# Substitutions in a minibinder against a ricin B lectin domain-containing protein

The target was a ricin B lectin domain-containing protein from Agaricineae.

Target sequence: MSPPDPSKTYYIRNNYLDQYLALNEFDLVVERNKVADGRHQWRFVPVHGHGATPAGYYIQNVATNKFLCLRKFTKSSDGMEDAWACTTPQFFKIQPQAGHFWIIFIDDATTQQQKYYLNCYINVFDFCNYHAYHTTNGCKEGSRRQWAFEPTT

Starting binder sequence: GKLNKESQEKLDAIVDKLLAEFVKAFPDLLNEDVKEEFVEDVLKISKSIIKAFVGDDDDDDDDEEITLTDEQLQRIYNYFKKGIDDAAKNQ

Computed backbone of the complex, before any changes:
Amino acid sequence: MSPPDPSKTYYIRNNYLDQYLALNEFDLVVERNKVADGRHQWRFVPVHGHGATPAGYYIQNVATNKFLCLRKFTKSSDGMEDAWACTTPQFFKIQPQAGHFWIIFIDDATTQQQKYYLNCYINVFDFCNYHAYHTTNGCKEGSRRQWAFEPTT
Amino acid sequence: GKLNKESQEKLDAIVDKLLAEFVKAFPDLLNEDVKEEFVEDVLKISKSIIKAFVGDDDDDDDDEEITLTDEQLQRIYNYFKKGIDDAAKNQ
Repeated sequence: MSPPDPSKTYYIRNNYLDQYLALNEFDLVVERNKVADGRHQWRFVPVHGHGATPAGYYIQNVATNKFLCLRKFTKSSDGMEDAWACTTPQFFKIQPQAGHFWIIFIDDATTQQQKYYLNCYINVFDFCNYHAYHTTNGCKEGSRRQWAFEPTT
Repeated sequence: GKLNKESQEKLDAIVDKLLAEFVKAFPDLLNEDVKEEFVEDVLKISKSIIKAFVGDDDDDDDDEEITLTDEQLQRIYNYFKKGIDDAAKNQ
């Protein structure tokens, strides 16, 4: 299973919801049905360290050119914070999983090596879906943090 | 930034209106815990929408209070109302 190609754009589908990462009309990160427009499409912009293999990626929305990011927002007692679309890029790592899925996360090098996974969050009425991240002890369902990258072409 | 008192009161009124529509659309979910979760989710998501209105420039620790226009309040209401209507169609 090959990492995403920087020359391509992708739909990013959540394994649990079977819905696609997108920016809504407020530029908030949500999950929605697949739509062939730039708000539902993403670029993986490689960030290289010392080796030939990228150390990670910026994840950029095709329509807005804004980047997926996790704000440091500590008002939640369960360790979950909202994902955002920001003008400043944020560095993500991706790791392959079984069944053509990937996990998307950041390492917090300033603390006990905590990982913050991009995860879907489902509220009580399952229609105002939005994405949040959590520490390793946040979301219980592993499929909620698994993502398929589907080329748009 | 935080909402001024008038804008907060108007938002709270919208949340009450949305709760009433949620209860009407899903009467079999008449549980106080579910109602509380609905209100908490709407308020949390509304805070994110409000941040989008003022711009996400990584600086929101100003003492400046936020005033919501009637148009912005209507956009918040319409967002959640559409969500309720769509969910009701899928039951």

All structures and outcomes were computed rather than measured, with each effect judged by comparing predicted interfaces.

## Tyrosine 79 to leucine

The first design changed tyrosine 79 to leucine in the binder's third helix, where the tyrosine ring rested against the target's Phe26. Computed binding went down relative to the starting design, which remained the reference. The variant could not be placed reliably on the target. Leucine is hydrophobic but lacks both the flat ring and the hydroxyl of tyrosine, and either may have mattered here.

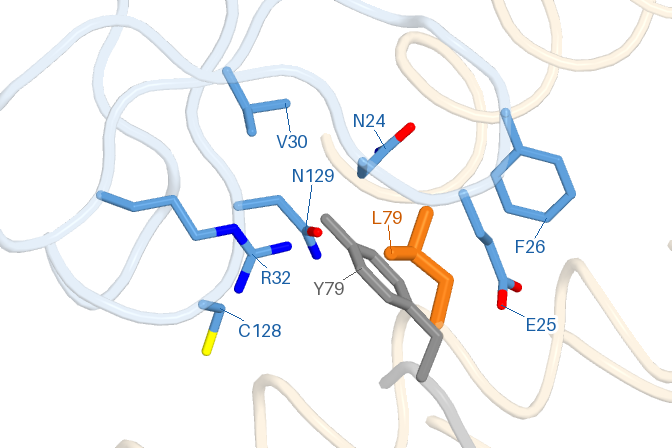
Tyrosine 79 to leucine near the target's Asn24, Phe26 and Arg32, with the old side chain in gray, the new one in orange and target residues in blue. Only one of the repeated predictions is pictured each time, with dashes for its possible hydrogen bonds; only those that persist from model to model count as bonds in the text.

## Lysine 47 to arginine

In the binder's second helix, lysine 47, which had no consistent contact with the target, was changed to arginine. Computed binding held level, and the substitution was not kept. Arg47 found no steady partner either, so exchanging one positive side chain for another probably altered little.

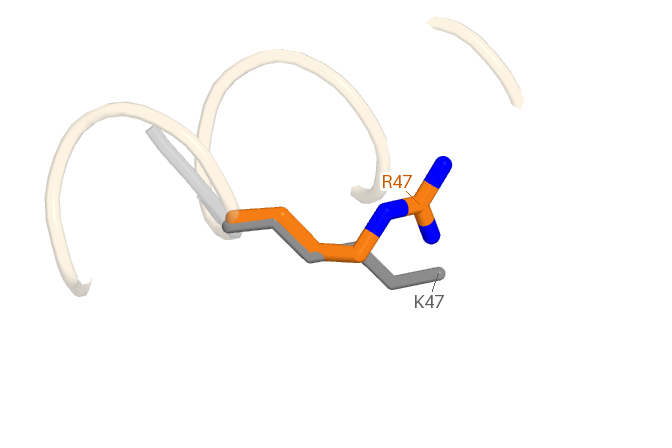
Lysine 47 to arginine, with no target residue near enough to be drawn.

## Valine 42 to glutamate

Valine 42, also in the second helix, only grazed the target's Phe125 before it was changed to glutamate. The substitution lowered computed binding and was discarded. No dependable binding mode emerged. A charge may have been costly beside the target's aromatic ring, or may have disturbed the packing of the binder's own helices.

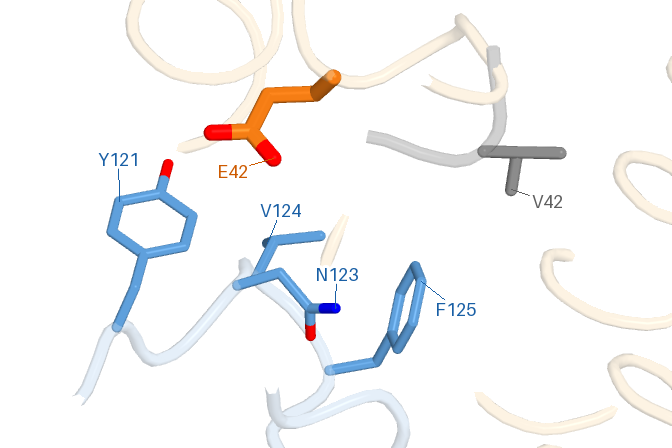
Valine 42 to glutamate, superimposed on the reference pose beside the target's Val124 and Phe125.

## Isoleucine 49 to phenylalanine

This design changed isoleucine 49 to phenylalanine at a second-helix position that lay against the target's Phe26 and Leu28. Computed binding fell, and the isoleucine stayed. The arrangement of the complex became uncertain. Since both residues are hydrophobic, shape was the likelier problem: a rigid ring may not have fitted the space that isoleucine filled.

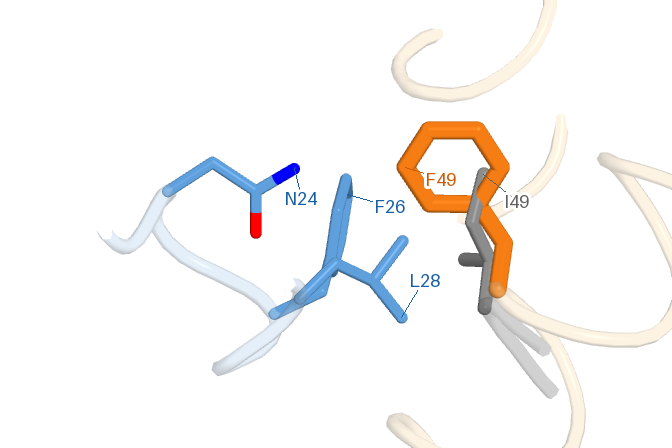
Isoleucine 49 to phenylalanine beside the target's Asn24, Phe26 and Leu28.

## Phenylalanine 53 to tyrosine

One helical turn further on, the binder's phenylalanine 53, another neighbor of the target's Phe26, was changed to tyrosine. Computed binding dropped, leaving the reference as it was. The prediction did not settle on a trustworthy complex. Tyrosine adds only a hydroxyl, which suggested that the site lacked either room or a hydrogen-bonding partner for that group.

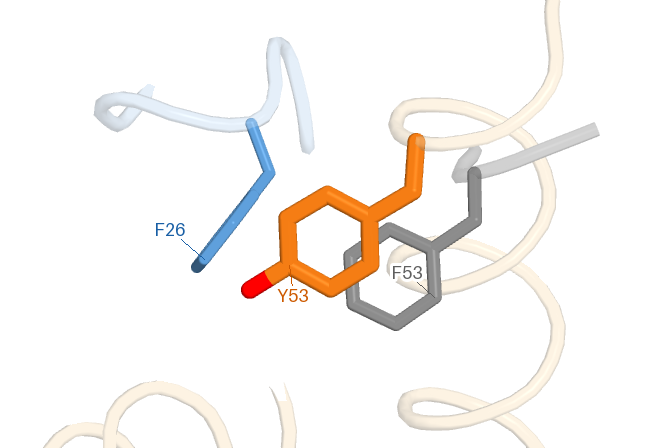
Phenylalanine 53 to tyrosine next to the target's Phe26.

## Lysine 44 to tyrosine

Lysine 44 of the binder's second helix formed a salt bridge with the target's Asp82 and was changed to tyrosine. There was no appreciable change in computed binding, and the lysine was retained. Tyr44 lay against the same aspartate and hydrogen-bonded to it. Elsewhere, the binder's Asp41 gained a hydrogen bond to the target's Tyr121, its Tyr79 met the target's Glu25, and its Lys51 was no longer near the like-charged target Arg71. Together these changes may have offset the lost salt bridge.

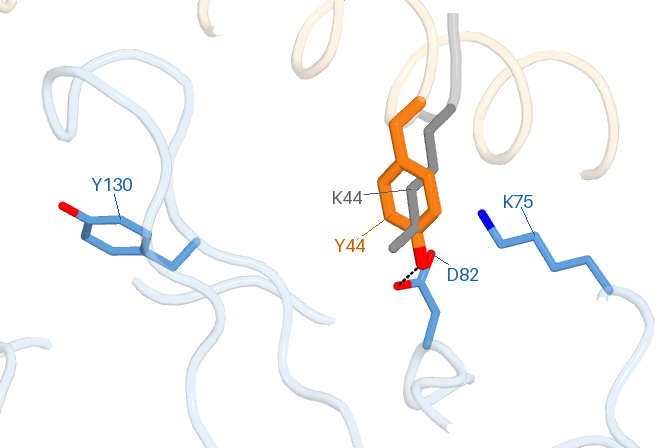
Lysine 44 to tyrosine among the target's Lys75, Asp82 and Tyr130.

## Alanine 52 to phenylalanine

The next design changed alanine 52 to phenylalanine in the second helix, where the small methyl group touched the target's Phe26. Computed binding went up sharply, and this design became the reference. Phe52 covered both Phe26 and Asp27 of the target, so the ring probably buried surface that alanine could not reach. Contacts shifted elsewhere too. The binder's Phe22 and Lys44 settled against the target's Val124 and Asp82, respectively, while its Asp41, Ser48 and Ala87 drew away from the target's Asn123, Leu28 and Phe127.

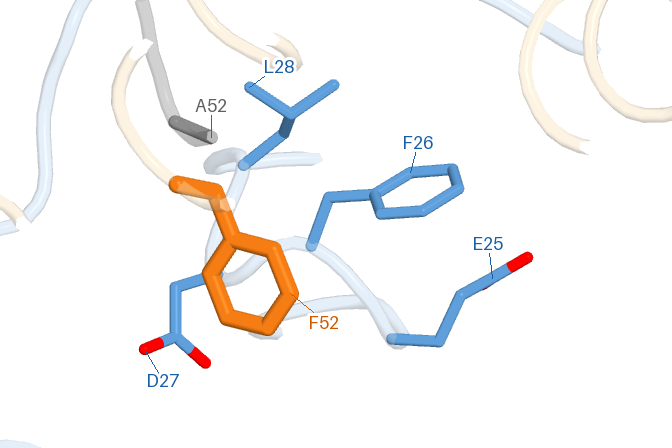
Alanine 52 to phenylalanine beside the target's Glu25, Phe26, Asp27 and Leu28.

## Lysine 47 to arginine, serine 48 to lysine and aspartate 57 to glutamate

This design combined lysine 47 to arginine and serine 48 to lysine, in the second helix, with aspartate 57 to glutamate in the following loop. Of the old residues, only Ser48 had a steady contact, with the target's Trp84. Computed binding rose, and all three substitutions passed into the new reference.

Lys48 extended along the target's Leu28, Asp82 and Trp84 and formed a salt bridge with Asp82. Glu57 just brushed the target's Thr87, and Arg47 remained unengaged. The packing gained earlier by the binder's Phe22 and Lys44 was lost. Lysine's long hydrocarbon stem and charged tip plausibly suited a hydrophobic patch bordered by an aspartate, but Lys48 was never tested alone, so the gain could be credited only to the group.

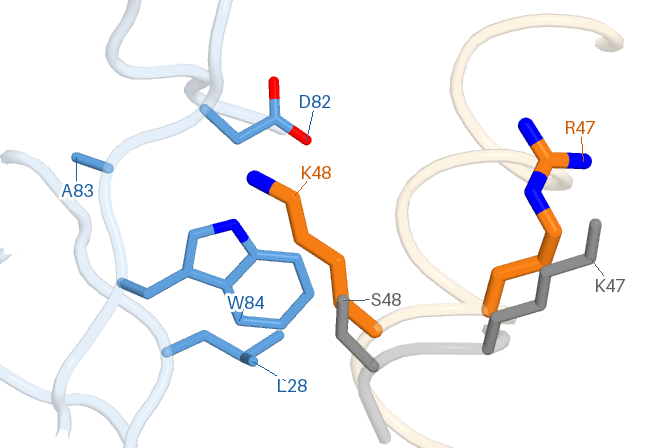
Serine 48 to lysine and lysine 47 to arginine, shown with the target's Leu28, Asp82 and Trp84.

## Aspartate 58 to proline

In the same binder loop, aspartate 58 had no lasting contact with the target and was changed to proline. Computed binding went up, and the design replaced the reference. Pro58 nestled against the target's Arg71, Trp84 and Cys86. Its ring offered a compact nonpolar surface of a kind that often pairs well with tryptophan, and its restricted backbone may also have steadied the acidic loop.

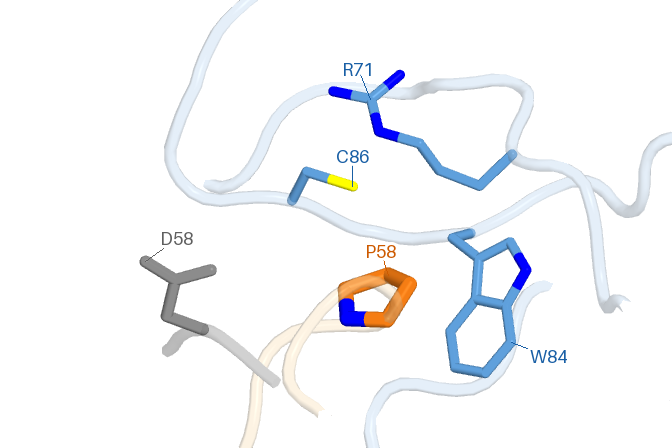
Aspartate 58 to proline by the target's Arg71, Trp84 and Cys86, with the earlier binder superimposed on the variant's pose.

## Isoleucine 49 to tyrosine

The binder's isoleucine 49, still in contact with the target's Phe26, was changed to tyrosine. Computed binding fell steeply, and the substitution was rejected. As with phenylalanine at this position, no reliable placement was found. The two results pointed to a site too confined for an aromatic ring, with the hydroxyl perhaps adding a further penalty.

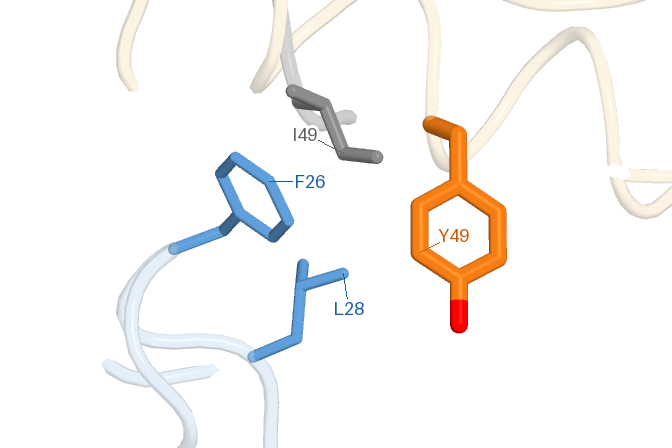
Isoleucine 49 to tyrosine beside the target's Phe26 and Leu28.

## Lysine 2 to aspartate

At the binder's amino terminus, lysine 2, which made no regular contact with the target, was changed to aspartate. Computed binding was essentially unchanged, so the reference stood. Asp2 was equally unengaged, although the binder's Asp41 regained contact with the target's Asn123. The charge of this terminal residue appeared to matter little.

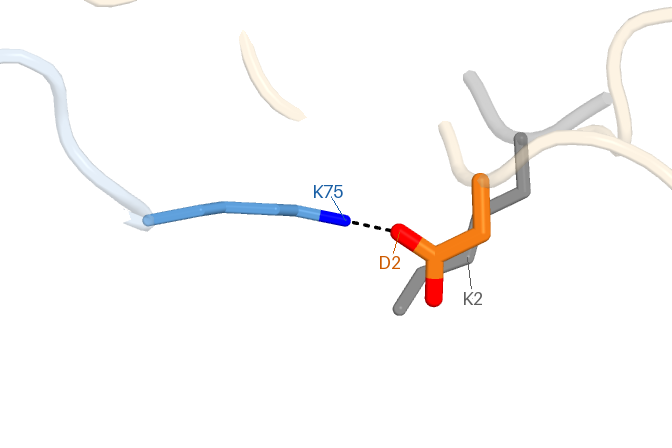
Lysine 2 to aspartate, shown with the target's Lys75.

## Glutamate 37 to lysine

Glutamate 37, in the binder's second helix, had no stable target partner in the reference and was changed to lysine. Computed binding stayed about where it was, and the glutamate remained. Lys37 did form a hydrogen bond with the target's Tyr121. Such a bond, if exposed, may gain little over the bonds both groups already make with water.

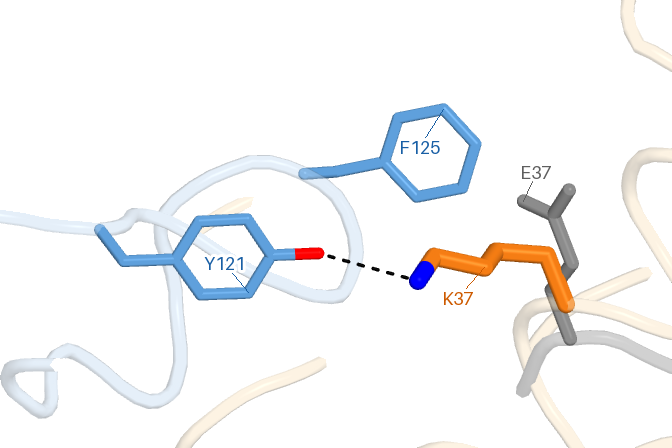
Glutamate 37 to lysine near the target's Tyr121 and Phe125.

## Phenylalanine 52 to arginine

This design changed the binder's phenylalanine 52 to arginine, replacing the ring that lay over the target's Phe26 and Asp27. Computed binding went down by a wide margin, and Phe52 was kept. The binder shifted on the target. Arg52 hydrogen-bonded to the backbone of the target's Asp27 and Ala85 and leaned on Trp84, but it left Phe26 and came close to the positively charged Lys66. The salt bridge from the binder's Lys44 to the target's Asp82 also broke. The new hydrogen bonds apparently could not compensate for the lost aromatic packing and the less favorable charge interactions.

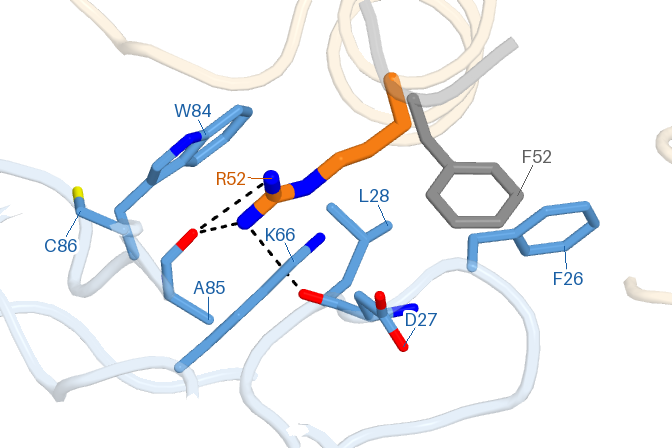
Phenylalanine 52 to arginine among the target's Phe26, Asp27, Lys66, Trp84 and Ala85.

## Isoleucine 45 to leucine, phenylalanine 52 to tyrosine and glycine 83 to glutamate

Here isoleucine 45 to leucine and phenylalanine 52 to tyrosine, in the second helix, accompanied glycine 83 to glutamate in the third. Ile45 had rested on the target's His131 and Phe52 on its Phe26 and Asp27, while Gly83 had only skimmed its Phe127. Computed binding moved neither up nor down to any clear degree, and none of the substitutions was adopted.

Leu45 now met the target's Tyr130, and Glu83 formed a salt bridge with the target's Arg32. Tyr52 preserved the ring contacts and added a hydrogen bond to the backbone of the target's Glu25. This was consistent with a preference for an aromatic residue at position 52, although gains and losses among the substitutions could have canceled.

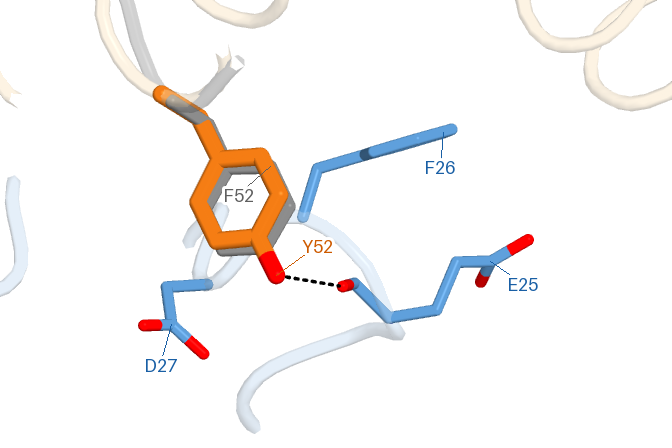
Phenylalanine 52 to tyrosine beside the target's Glu25, Phe26 and Asp27.

## Isoleucine 84 to lysine

Isoleucine 84, in the binder's third helix, had no persistent target contact in the reference and was changed to lysine. Computed binding remained much the same, and the substitution was not carried forward. Lys84 also stayed free of the target, while the binder's Phe22 lost touch with the target's Phe125. The position probably lay far enough from the interface to accept a charge.

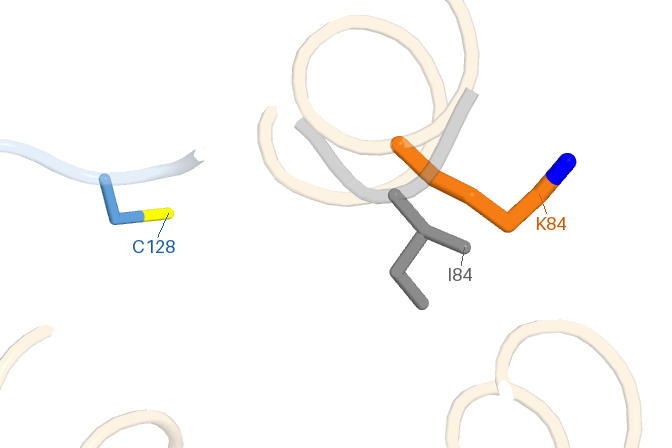
Isoleucine 84 to lysine near the target's Cys128.

## The final design and the preferences of the target

The best design was the one that introduced Pro58, and it also carried Arg47, Lys48, Phe52 and Glu57. Its computed binding was far above that of the starting design, and its interface was predicted with confidence.

Final binder sequence: GKLNKESQEKLDAIVDKLLAEFVKAFPDLLNEDVKEEFVEDVLKISRKIIKFFVGDEPDDDDDEEITLTDEQLQRIYNYFKKGIDDAAKNQ

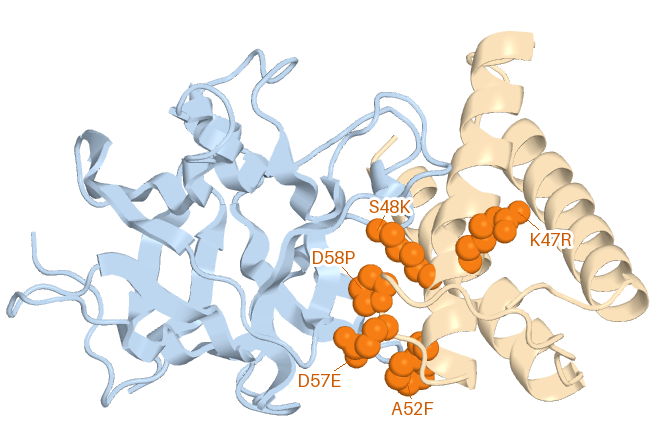
The final complex, with the target in pale blue, the binder in pale orange and side chains that differ from the start as orange spheres.

The predictions favored a close-fitting hydrophobic cluster around the target's Phe26, built from the binder's Ile49, Phe52, Phe53 and Tyr79, with Arg75 alongside. Position 52 did best with an aromatic ring, position 49 with its branched aliphatic side chain, and position 53 with a ring lacking a hydroxyl. Tyrosine was preferred to leucine at position 79, and in the final model it also hydrogen-bonded to the target's Asn24 and Arg32.

Around the target's Asp82 and Trp84, the predictions favored a compact proline at binder position 58 and, as part of a combined change, a long positive side chain at 48. The binder's Lys44 shared the pairing with Asp82, though tyrosine served about as well. In the final model, the binder's Arg47 also reached the target's Phe73 and its Asp59 paired with the target's Arg71, while its Phe22 and Val34 covered the target's Phe125.

The predictions argued against aromatic rings at binder position 49, arginine at 52, tyrosine at 53, leucine at 79 and glutamate at 42. Charge changes at positions 2, 37 and 84 made little difference, and added hydrogen bonds did not by themselves raise computed binding. What the predictions favored most clearly was well-fitted nonpolar contact with the target's Phe26 and Trp84.